Antibody Fv variants against the bacterial Protein YjdM C-terminal domain-containing protein

Target sequence: MAVVDVNGVELQSGDNIVVIKDLKLKGSKNSVKQGTKAKIRLTKNENEVECKLDKLGTVVLKTEFIRKA

Starting Fv, numbered sequentially along each chain: VH: EVQLVQSGAEVKKPGASVKVSCKASGYTNTDYNMHWVRQAPGQGLEWIGGIFLHKGVKVYRRKFQGRVTMTADTSTSTVYMELSSLRSEDTAVYYCARQDDSGGLDVWGQGTLVTVSS VL: DVQVTQSPSSLSASVGDRVTITCRSSQSLLDDDGNNYPSWYLHKPGKAPQLLIYEASKRASGVPDRFSGSGSGTDFTLTISSLQPEDFATYYCMQNYDDPLTFGQGTKVEIK

The two are predicted to dock like this:
């Protein structure tokens, strides 16, 4: 099955994406800010992507929270 | 009573995988973050990663990227950590820990000893 | 990564002694809202770590008054005002300002 961003645009490993909303994480100082850009790698889960973010390390995000850049 | 109960000790060979469970009770599991921390013999505490259950965000320490997977089963209030391609240096006690609103790790599981030996 | 470094790595003390452990962070743990993000843990062999202090200076529930935390920014201190027999353990500071969460190397408090 195709992995798609929030707008239904197909994603591939190596694509650049933009986080489309602040992901404030209750009980933690850590958050992923809207506008954060990252290069992704696909996983076994079609609803998620993996990326490396400065200060956060390896992060897995749901595709509903990202758009292809 | 807020409680985290982990699965029992495991003995594995190099190259195998281990999946440790952490069952939460006494609170709404999805309102908090769950972290995994290990301590190898003679070493300090080392953070492995965490899962933010409300948003489904997972963060893995770079050192474990590609070898660690964290998952959750909200129907059983259980979080899992799977570590693959095990090496002898992965021998450690693995803890799950809840992160409270203040950011502290306020509730810890009892620990799960994973021994990796040839 | 934000590194935290404890001092000393170990110490020997007697019951009743005042004990001070320092934690230094490679960058400020003070956020824009004025909160500091170190926490302190006690760890004994065979037991889970126990949260002692959060937000630099706030005592966790059930933690005796002899434990106190202080500091801001990059320098933090855990003080045990009068060491008790049950306090011989290894103490860790941790920062949760940035991921990865990082622990200091630990300070082992041993009986003299």
């Amino acid at each position: 099955m195709a992995v798609v961003d929030v707008n239904g645009v197909e994603l591939q490993s190596g694509d650049n994406i933009v986080v489309i909303k602040d992901l404030k994480l209750k009980g933690s100082k850590n958050s992923v800010k809207q506008g954060t850009k990252a290069k992704i790698r696909l996983t076994k889960n079609e609803n998620e992507v993996e990326c490396k973010l400065d200060k956060l390390g390896t992060v897995v995000l749901k595709t509903e929270f990202i758009r292809k850049a | 009573e807020v409680q985290l109960v982990q699965s029992g000790a495991e003995v594995k060979k190099p190259g195998a995988s281990v999946k440790v469970s952490c069952k939460a009770s006494g609170y709404t599991n999805t309102d908090y973050n769950m972290h995994w921390v290990r301590q190898a013999p003679g070493q300090g505490l080392e953070w492995i990663g965490g899962i933010f259950l409300h948003k489904g965000v997972k963060v893995y320490r770079r050192k474990f990227q590609g070898r660690v997977t964290m998952t959750a089963d909200t129907s059983t209030s259980t979080v899992y950590m799977e570590l693959s391609s095990l090496r002898s240096e992965d021998t450690a006690v693995y803890y799950c820990a809840r992160q409270d609103d203040s950011g502290g790790l306020d509730v810890w599981g009892q620990g799960t000893l994973v021994t990796v030996s040839s | 990564d934000v590194q935290v470094t404890q001092s000393p790595s170990s110490l020997s003390a007697s019951v009743g002694d005042r004990v001070t452990i320092t934690c230094r962070s490679s960058q400020s743990l003070l956020d824009d809202d004025g909160n500091n993000y170190p926490s302190w843990y006690l760890h004994k062999p065979g037991k889970a770590p126990q949260l002692l202090i959060y937000e630099a200076s706030k005592r966790a529930s059930g933690v005796p008054d002899r434990f106190s935390g202080s500091g801001s920014g990059t320098d933090f201190t855990l003080t045990i005002s009068s060491l008790q027999p049950e306090d011989f353990a290894t103490y860790y500071c941790m920062q949760n300002y940035d991921d990865p969460l990082t622990f200091g190397q630990g300070t082992k408090v041993e009986i003299k």

All structures and outcomes here came from computed predictions of the interface, not from measurements.

(1) Phenylalanine in place of heavy-chain Asn29 ranked better than the starting design and became the incumbent. Neither side chain at this CDR-H1 position kept in contact with the target, although heavy-chain Tyr60 newly packed against target Val60. The benefit was presumably indirect, perhaps because an aromatic ring supported the loop better.

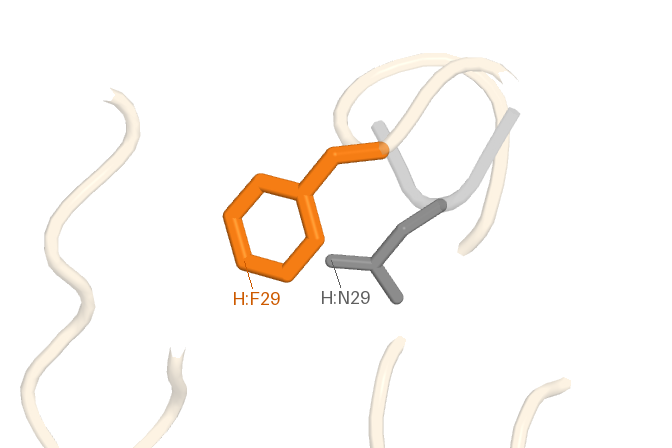
Phenylalanine (orange) in place of heavy-chain Asn29 (gray), with no target residue (blue in other close-ups) near enough to draw. Each close-up shows one of several predicted models, with close polar atoms joined by dashes; the description keeps to bonds found in a majority of the models.

(2) Histidine in place of heavy-chain Gln99, with glutamine in place of light-chain Asp98, underperformed in silico and was dropped. In the incumbent, Gln99 in CDR-H3 lay against target Gly27 and hydrogen-bonded to its backbone, while Asp98 in CDR-L3 hydrogen-bonded to target Asn30. The mutant could not be placed reliably, so disruption of either bond remained only a possible cause.

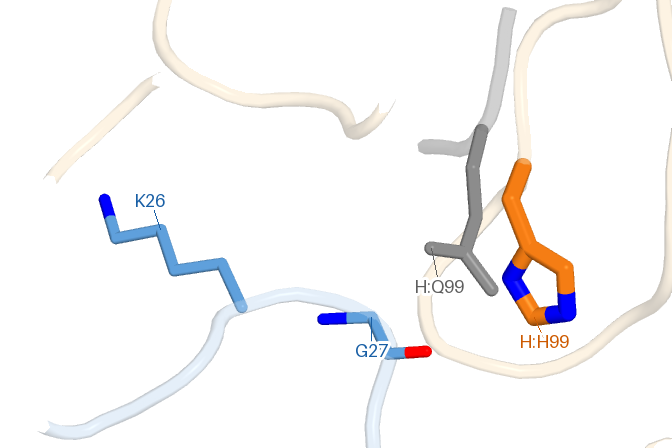
Histidine in place of heavy-chain Gln99, beside target Lys26 and Gly27.

(3) With glutamate in place of heavy-chain Phe52, predicted affinity fell sharply, and the incumbent stood. This CDR-H2 ring had packed against target Leu25 and Ser28. No dependable model of the mutant complex emerged, but a charged carboxylate would be a poor substitute for a broad nonpolar surface against leucine.

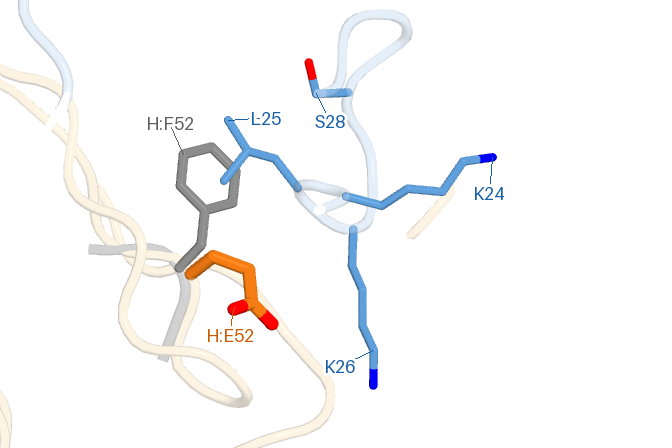
Glutamate in place of heavy-chain Phe52, with target Lys24, Leu25, Lys26 and Ser28.

(4) Aspartate in place of heavy-chain Phe52, with serine in place of heavy-chain Gly103, ranked far worse and was discarded. The mutant's binding geometry was uncertain. Losing the ring against target Leu25 and Ser28 could have sufficed, as in the preceding mutant, but a cost at CDR-H3 Gly103, which had grazed target Gly27, could not be excluded.

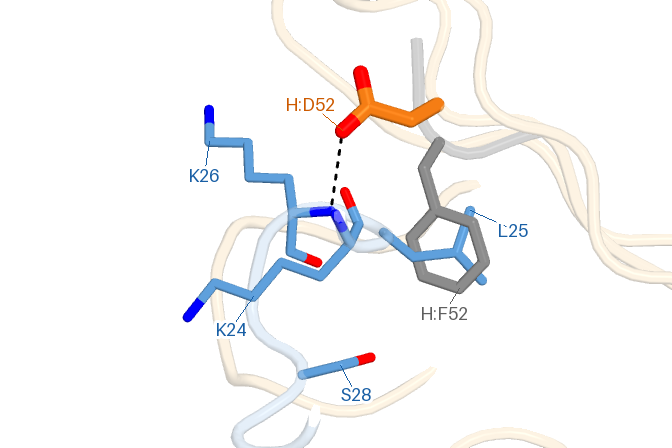
Aspartate in place of heavy-chain Phe52, with target Lys24, Leu25, Lys26 and Ser28.

(5) Tyrosine in place of heavy-chain Val59 made the Fv far less likely to bind, by the model, and valine stayed. This CDR-H2 residue had only brushed target Leu56, Thr58 and Val59, but its neighbors, heavy-chain Lys58 and Tyr60, paired backbone to backbone with that target strand. A bulky ring may have disturbed the pairing, although the mutant gave no reliable structure to confirm it.

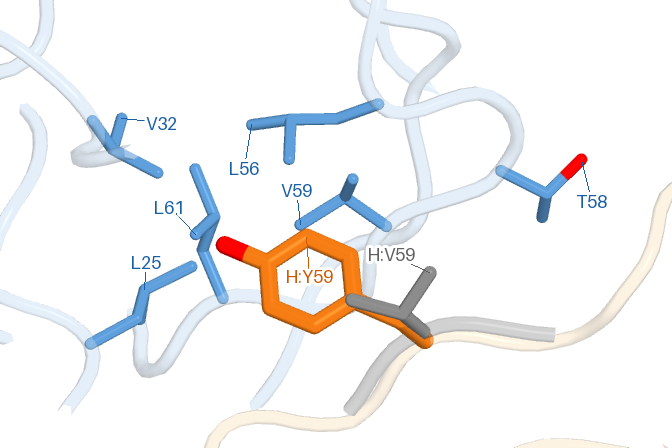
Tyrosine in place of heavy-chain Val59, overlaid on the earlier design's pose, with target residues including Leu56, Thr58 and Val59.

(6) The mutant with alanine in place of heavy-chain Asp100 and tryptophan in place of light-chain Asp31 was predicted to bind worse and was not kept. Asp100 in CDR-H3 had scarcely reached target Gly27, whereas Asp31 in CDR-L1 had packed against target Lys29 and formed a salt bridge with it. Removing that charge pair was a plausible cost, but the mutations were not separated and the new pose was unresolved.

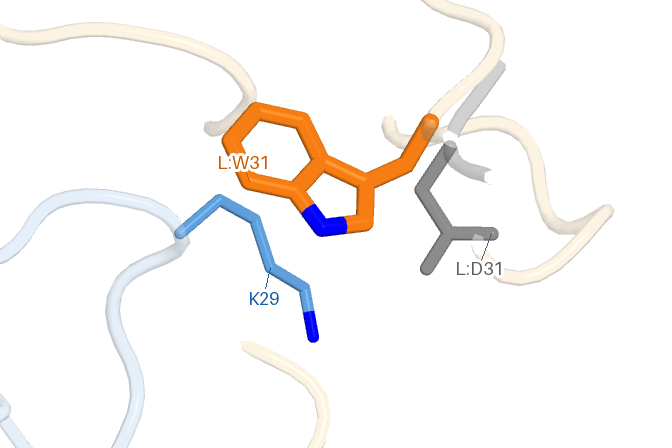
Tryptophan in place of light-chain Asp31, beside target Lys29.

(7) Glutamate in place of heavy-chain His54, with tryptophan in place of light-chain Tyr37, outperformed the incumbent in silico and replaced it. In CDR-L1, Tyr37 had packed only against target Lys29, while the larger indole covered Gly27, Ser28 and Lys29. In CDR-H2, His54 had grazed target Lys26, and Glu54 made no lasting contact. The wider packing seemed the likelier contributor, though it was not isolated. The gain came despite loss of the salt bridge between light-chain Asp31 and target Lys29.

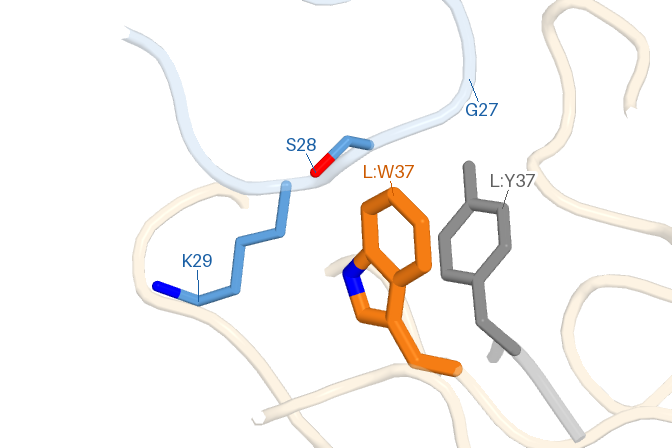
Tryptophan in place of light-chain Tyr37, with target Gly27, Ser28 and Lys29.

(8) Tyrosine in place of light-chain Trp37, with glycine in place of light-chain Asp99, ranked about the same, leaving the incumbent in place. Packing at position 37 shrank back to target Lys29, heavy-chain Phe52 lost target Ser28, and heavy-chain Gln99 lost its hold on target Gly27. Heavy-chain Arg62 also approached the like-charged target Lys52. In CDR-L3, Gly99 traded packing against target Leu56 for a backbone hydrogen bond with target Lys55, which may have offset these costs.

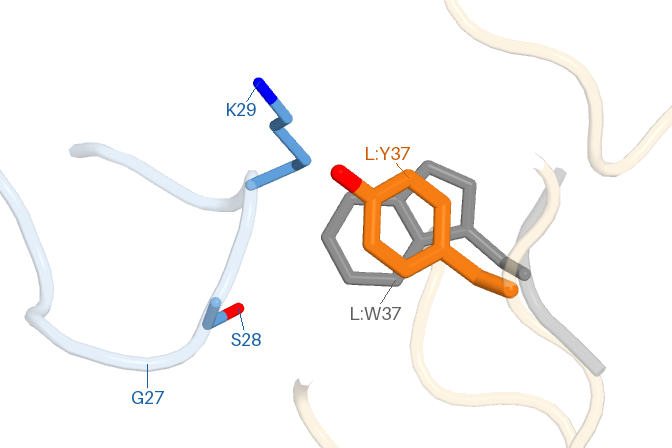
Tyrosine in place of light-chain Trp37, with target Gly27, Ser28 and Lys29.

(9) Arginine in place of heavy-chain Asp31 left predicted affinity essentially unchanged and was not adopted. Both residues hydrogen-bonded to target Lys26 through their own backbone, which probably explained why this CDR-H1 site tolerated charge reversal. Arginine brought a positive charge near that lysine, while heavy-chain Gln65 gained a hydrogen bond to target Glu50.

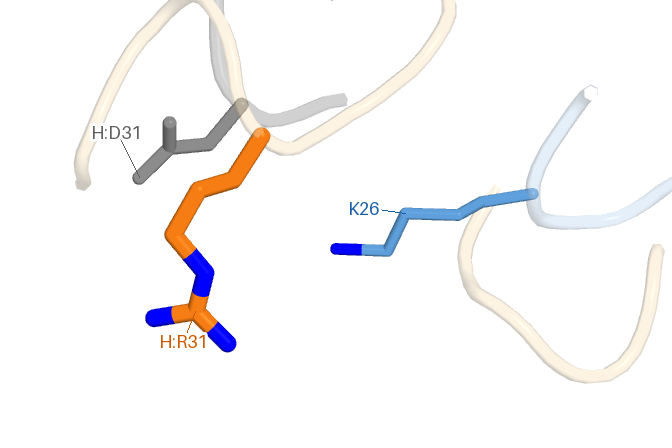
Arginine in place of heavy-chain Asp31, beside target Lys26.

(10) With serine in place of light-chain Asp99, predicted affinity rose, and the mutation was carried forward. Serine retained the packing against target Leu56, hydrogen-bonded to that residue's backbone, and paired its own backbone with that of target Lys55. A small, neutral hydroxyl side chain apparently suited this stretch of main chain better than a carboxylate did.

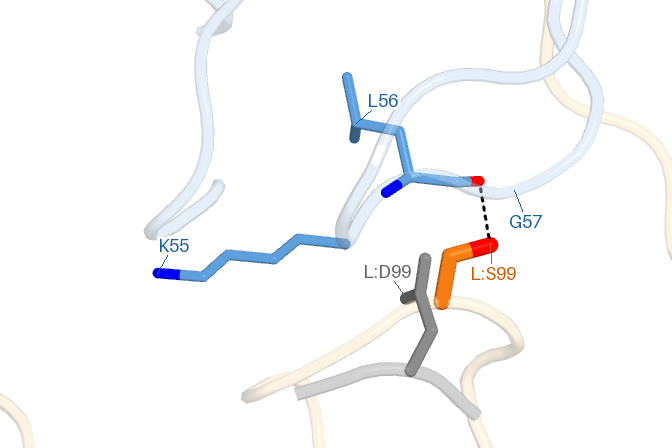
Serine in place of light-chain Asp99, with target Lys55, Leu56 and Gly57.

(11) Isoleucine in place of heavy-chain Lys55, with glutamate in place of light-chain Trp37, ranked worse and was set aside. Isoleucine in CDR-H2 rested against target Leu23, as lysine had. Glu37, however, kept none of the indole's contacts with target Gly27, Ser28 and Lys29, despite a charge complementary to lysine, and heavy-chain Phe52 also lost Ser28. The missing packing probably outweighed a new salt bridge between heavy-chain Glu54 and target Lys26.

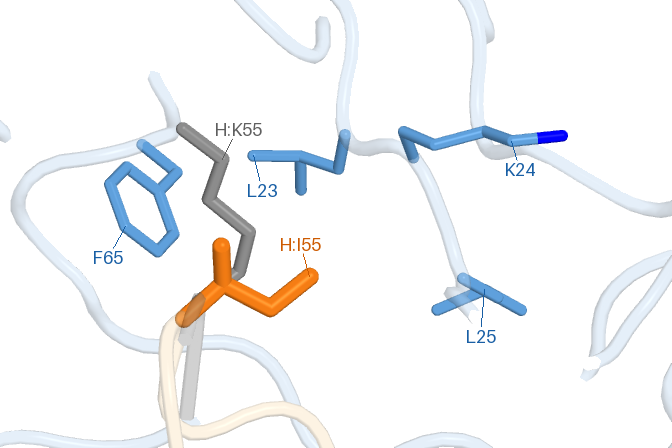
Isoleucine in place of heavy-chain Lys55, with target Leu23, Lys24, Leu25 and Phe65.

(12) Leucine in place of heavy-chain Lys55 was predicted to bind better and gave the next incumbent. Leucine kept the contact with target Leu23 and also reached target Phe65, which neither lysine nor isoleucine had done. Heavy-chain Glu54 gained a salt bridge with target Lys26. The result suggested that this hydrophobic patch favored an uncharged side chain shaped to span both residues.

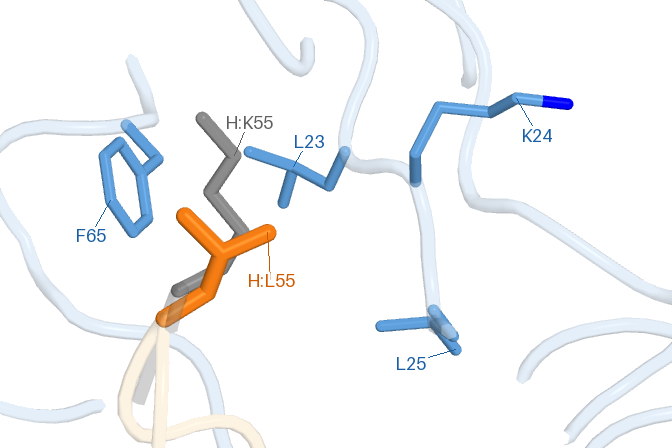
Leucine in place of heavy-chain Lys55, with target Leu23, Lys24, Leu25 and Phe65.

(13) Tyrosine in place of heavy-chain Leu55, with proline in place of heavy-chain Asp100, made binding more likely, by the model, and both were retained. The ring preserved packing against target Leu23 and Phe65 and extended it to target Lys21. Proline, like aspartate, only skimmed target Gly27. The contacts pointed to tyrosine, although an effect of proline on CDR-H3 shape could not be ruled out.

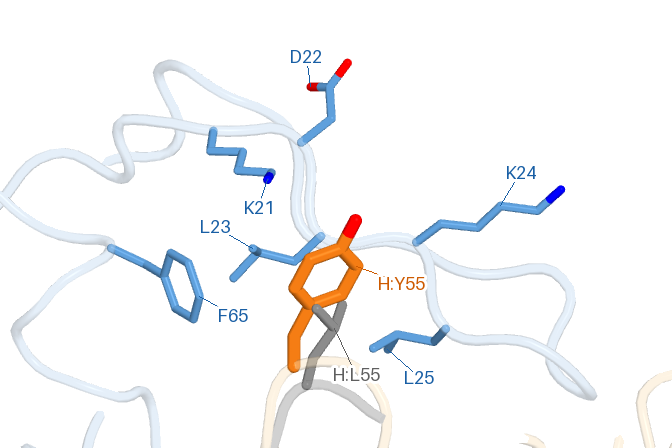
Tyrosine in place of heavy-chain Leu55, with target residues including Lys21, Leu23 and Phe65.

(14) Serine in place of heavy-chain Phe52, with aspartate in place of heavy-chain Gly56, underperformed by a wide margin in silico and was rejected. Serine merely grazed target Lys24 and Leu25, whereas the ring had packed against Leu25 and Ser28. Gly56 had lightly touched target Val60 and Lys62; aspartate leaned on Lys62 but sat near the like-charged target Glu48. Light-chain Trp37 lost target Lys29, although heavy-chain Asp31 gained a backbone hydrogen bond to target Lys26. Lost packing and charge repulsion may both have contributed.

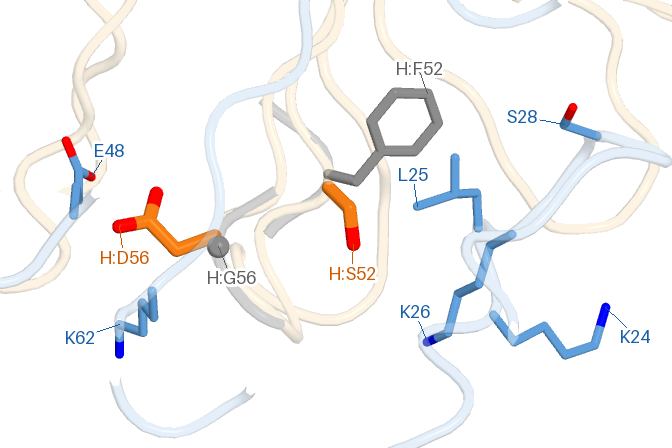
Aspartate in place of heavy-chain Gly56 and serine in place of heavy-chain Phe52, with target residues including Leu25, Ser28, Glu48 and Lys62.

(15) Aspartate in place of heavy-chain Pro100, with phenylalanine in place of light-chain Pro38, ranked better and became the incumbent. Position 100 still only brushed target Gly27, and neither residue at CDR-L1 position 38 consistently met the target. Light-chain Asp98 gained packing against target Lys55, while target Lys26 lost its salt bridge with heavy-chain Glu54 and its packing with heavy-chain Asp101. These contacts did not explain the gain; removing either proline may have eased a backbone constraint.

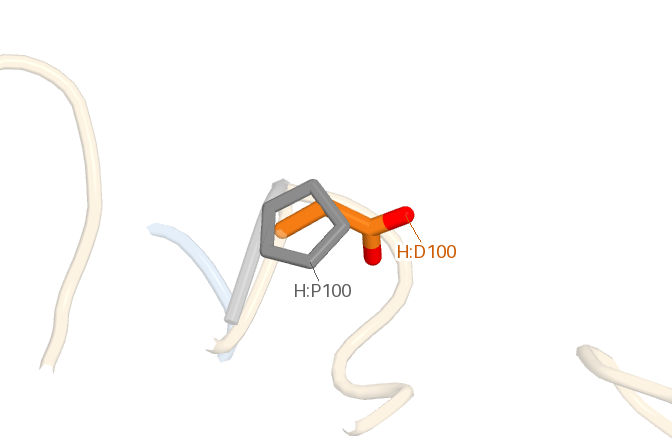
Aspartate in place of heavy-chain Pro100, with no target residue near enough to draw.

(16) With lysine in place of heavy-chain Gly103, predicted affinity fell steeply, so glycine remained. Glycine had lain just within reach of target Gly27, and lysine found no stable partner. Light-chain Asn96 and Tyr97 lost hydrogen bonds to target Gly27 and Asn30, respectively, and light-chain Asp98 lost its packing against target Lys55. A long, charged side chain here may have displaced CDR-L3 from the target.

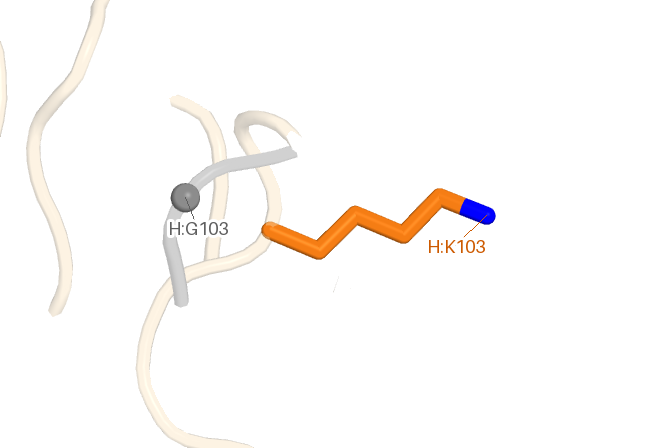
Lysine in place of heavy-chain Gly103, with the earlier binder overlaid on the new pose and no target residue near enough to draw.

(17) Methionine in place of heavy-chain Asp101 ranked roughly level with the incumbent and was not taken up. Aspartate had made only glancing contact with target Lys26 and Gly27, whereas methionine packed against Lys26, and heavy-chain Glu54 regained its salt bridge to that lysine. Light-chain Asn96 lost its hydrogen bond to the backbone of target Gly27, possibly cancelling those gains.

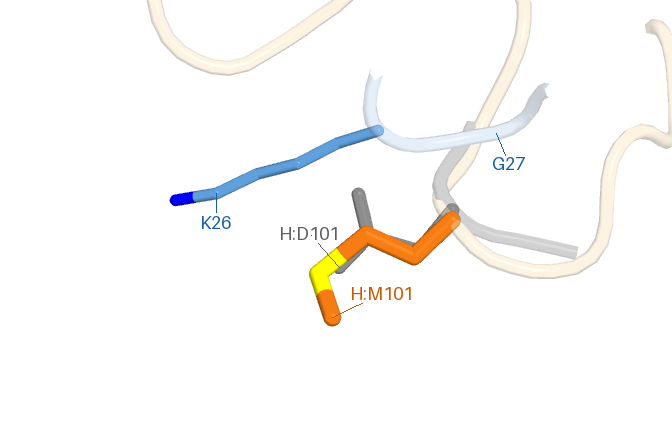
Methionine in place of heavy-chain Asp101, beside target Lys26 and Gly27.

Mutant 15 was the best design overall, ranking far better than the start, with a confidently predicted interface. It differed from the start by heavy-chain Phe29, Glu54 and Tyr55 and light-chain Trp37, Phe38 and Ser99.

Final Fv: VH: EVQLVQSGAEVKKPGASVKVSCKASGYTFTDYNMHWVRQAPGQGLEWIGGIFLEYGVKVYRRKFQGRVTMTADTSTSTVYMELSSLRSEDTAVYYCARQDDSGGLDVWGQGTLVTVSS VL: DVQVTQSPSSLSASVGDRVTITCRSSQSLLDDDGNNWFSWYLHKPGKAPQLLIYEASKRASGVPDRFSGSGSGTDFTLTISSLQPEDFATYYCMQNYDSPLTFGQGTKVEIK

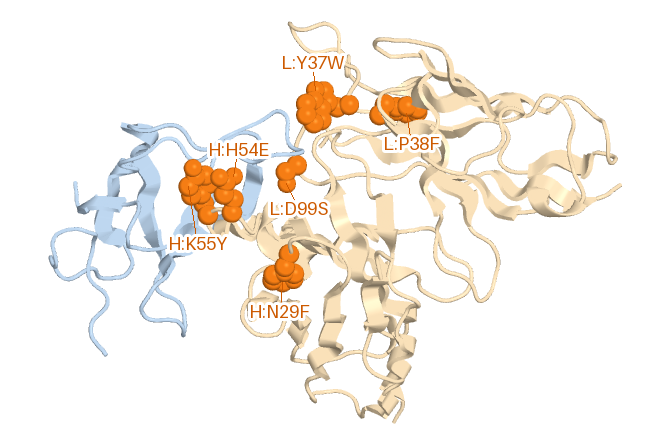
The final complex, with the target in pale blue, the binder in pale orange and side chains that differ from the start as orange spheres.

The predictions favored aromatic packing along the target's lysine-rich loop: heavy-chain Phe52 against target Leu25 and Ser28, heavy-chain Tyr55 against target Lys21, Leu23 and nearby Phe65, and light-chain Trp37 across target Gly27 to Lys29. The latter two were tested only alongside other mutations, though leucine alone supported a hydrophobic preference at heavy-chain position 55. Polar side chains anchored the same loop, with heavy-chain Asn33 and Gln99 and light-chain Asn96 hydrogen-bonding to its backbone, and light-chain Asp98 to target Asn30.

Along the adjacent strand, heavy-chain Lys58 and Tyr60 paired with the backbone of target Val60 and Thr58, Lys58 formed a salt bridge with target Glu48, and heavy-chain Val57 packed against target Leu25 and Leu61. The model preferred a small, neutral serine at light-chain position 99, beside target Lys55 and Leu56. Away from the interface, it favored phenylalanine at heavy-chain position 29 and possibly at light-chain position 38.

The predictions argued against acidic or small polar replacements for heavy-chain Phe52, a bulky ring at heavy-chain position 59 and a long, charged side chain at heavy-chain position 103. Paired mutations also cast doubt on acids at heavy-chain position 56 and light-chain position 37. Despite the target's many lysines, close packing and backbone hydrogen bonds appeared to be better guides to predicted affinity than added negative charge.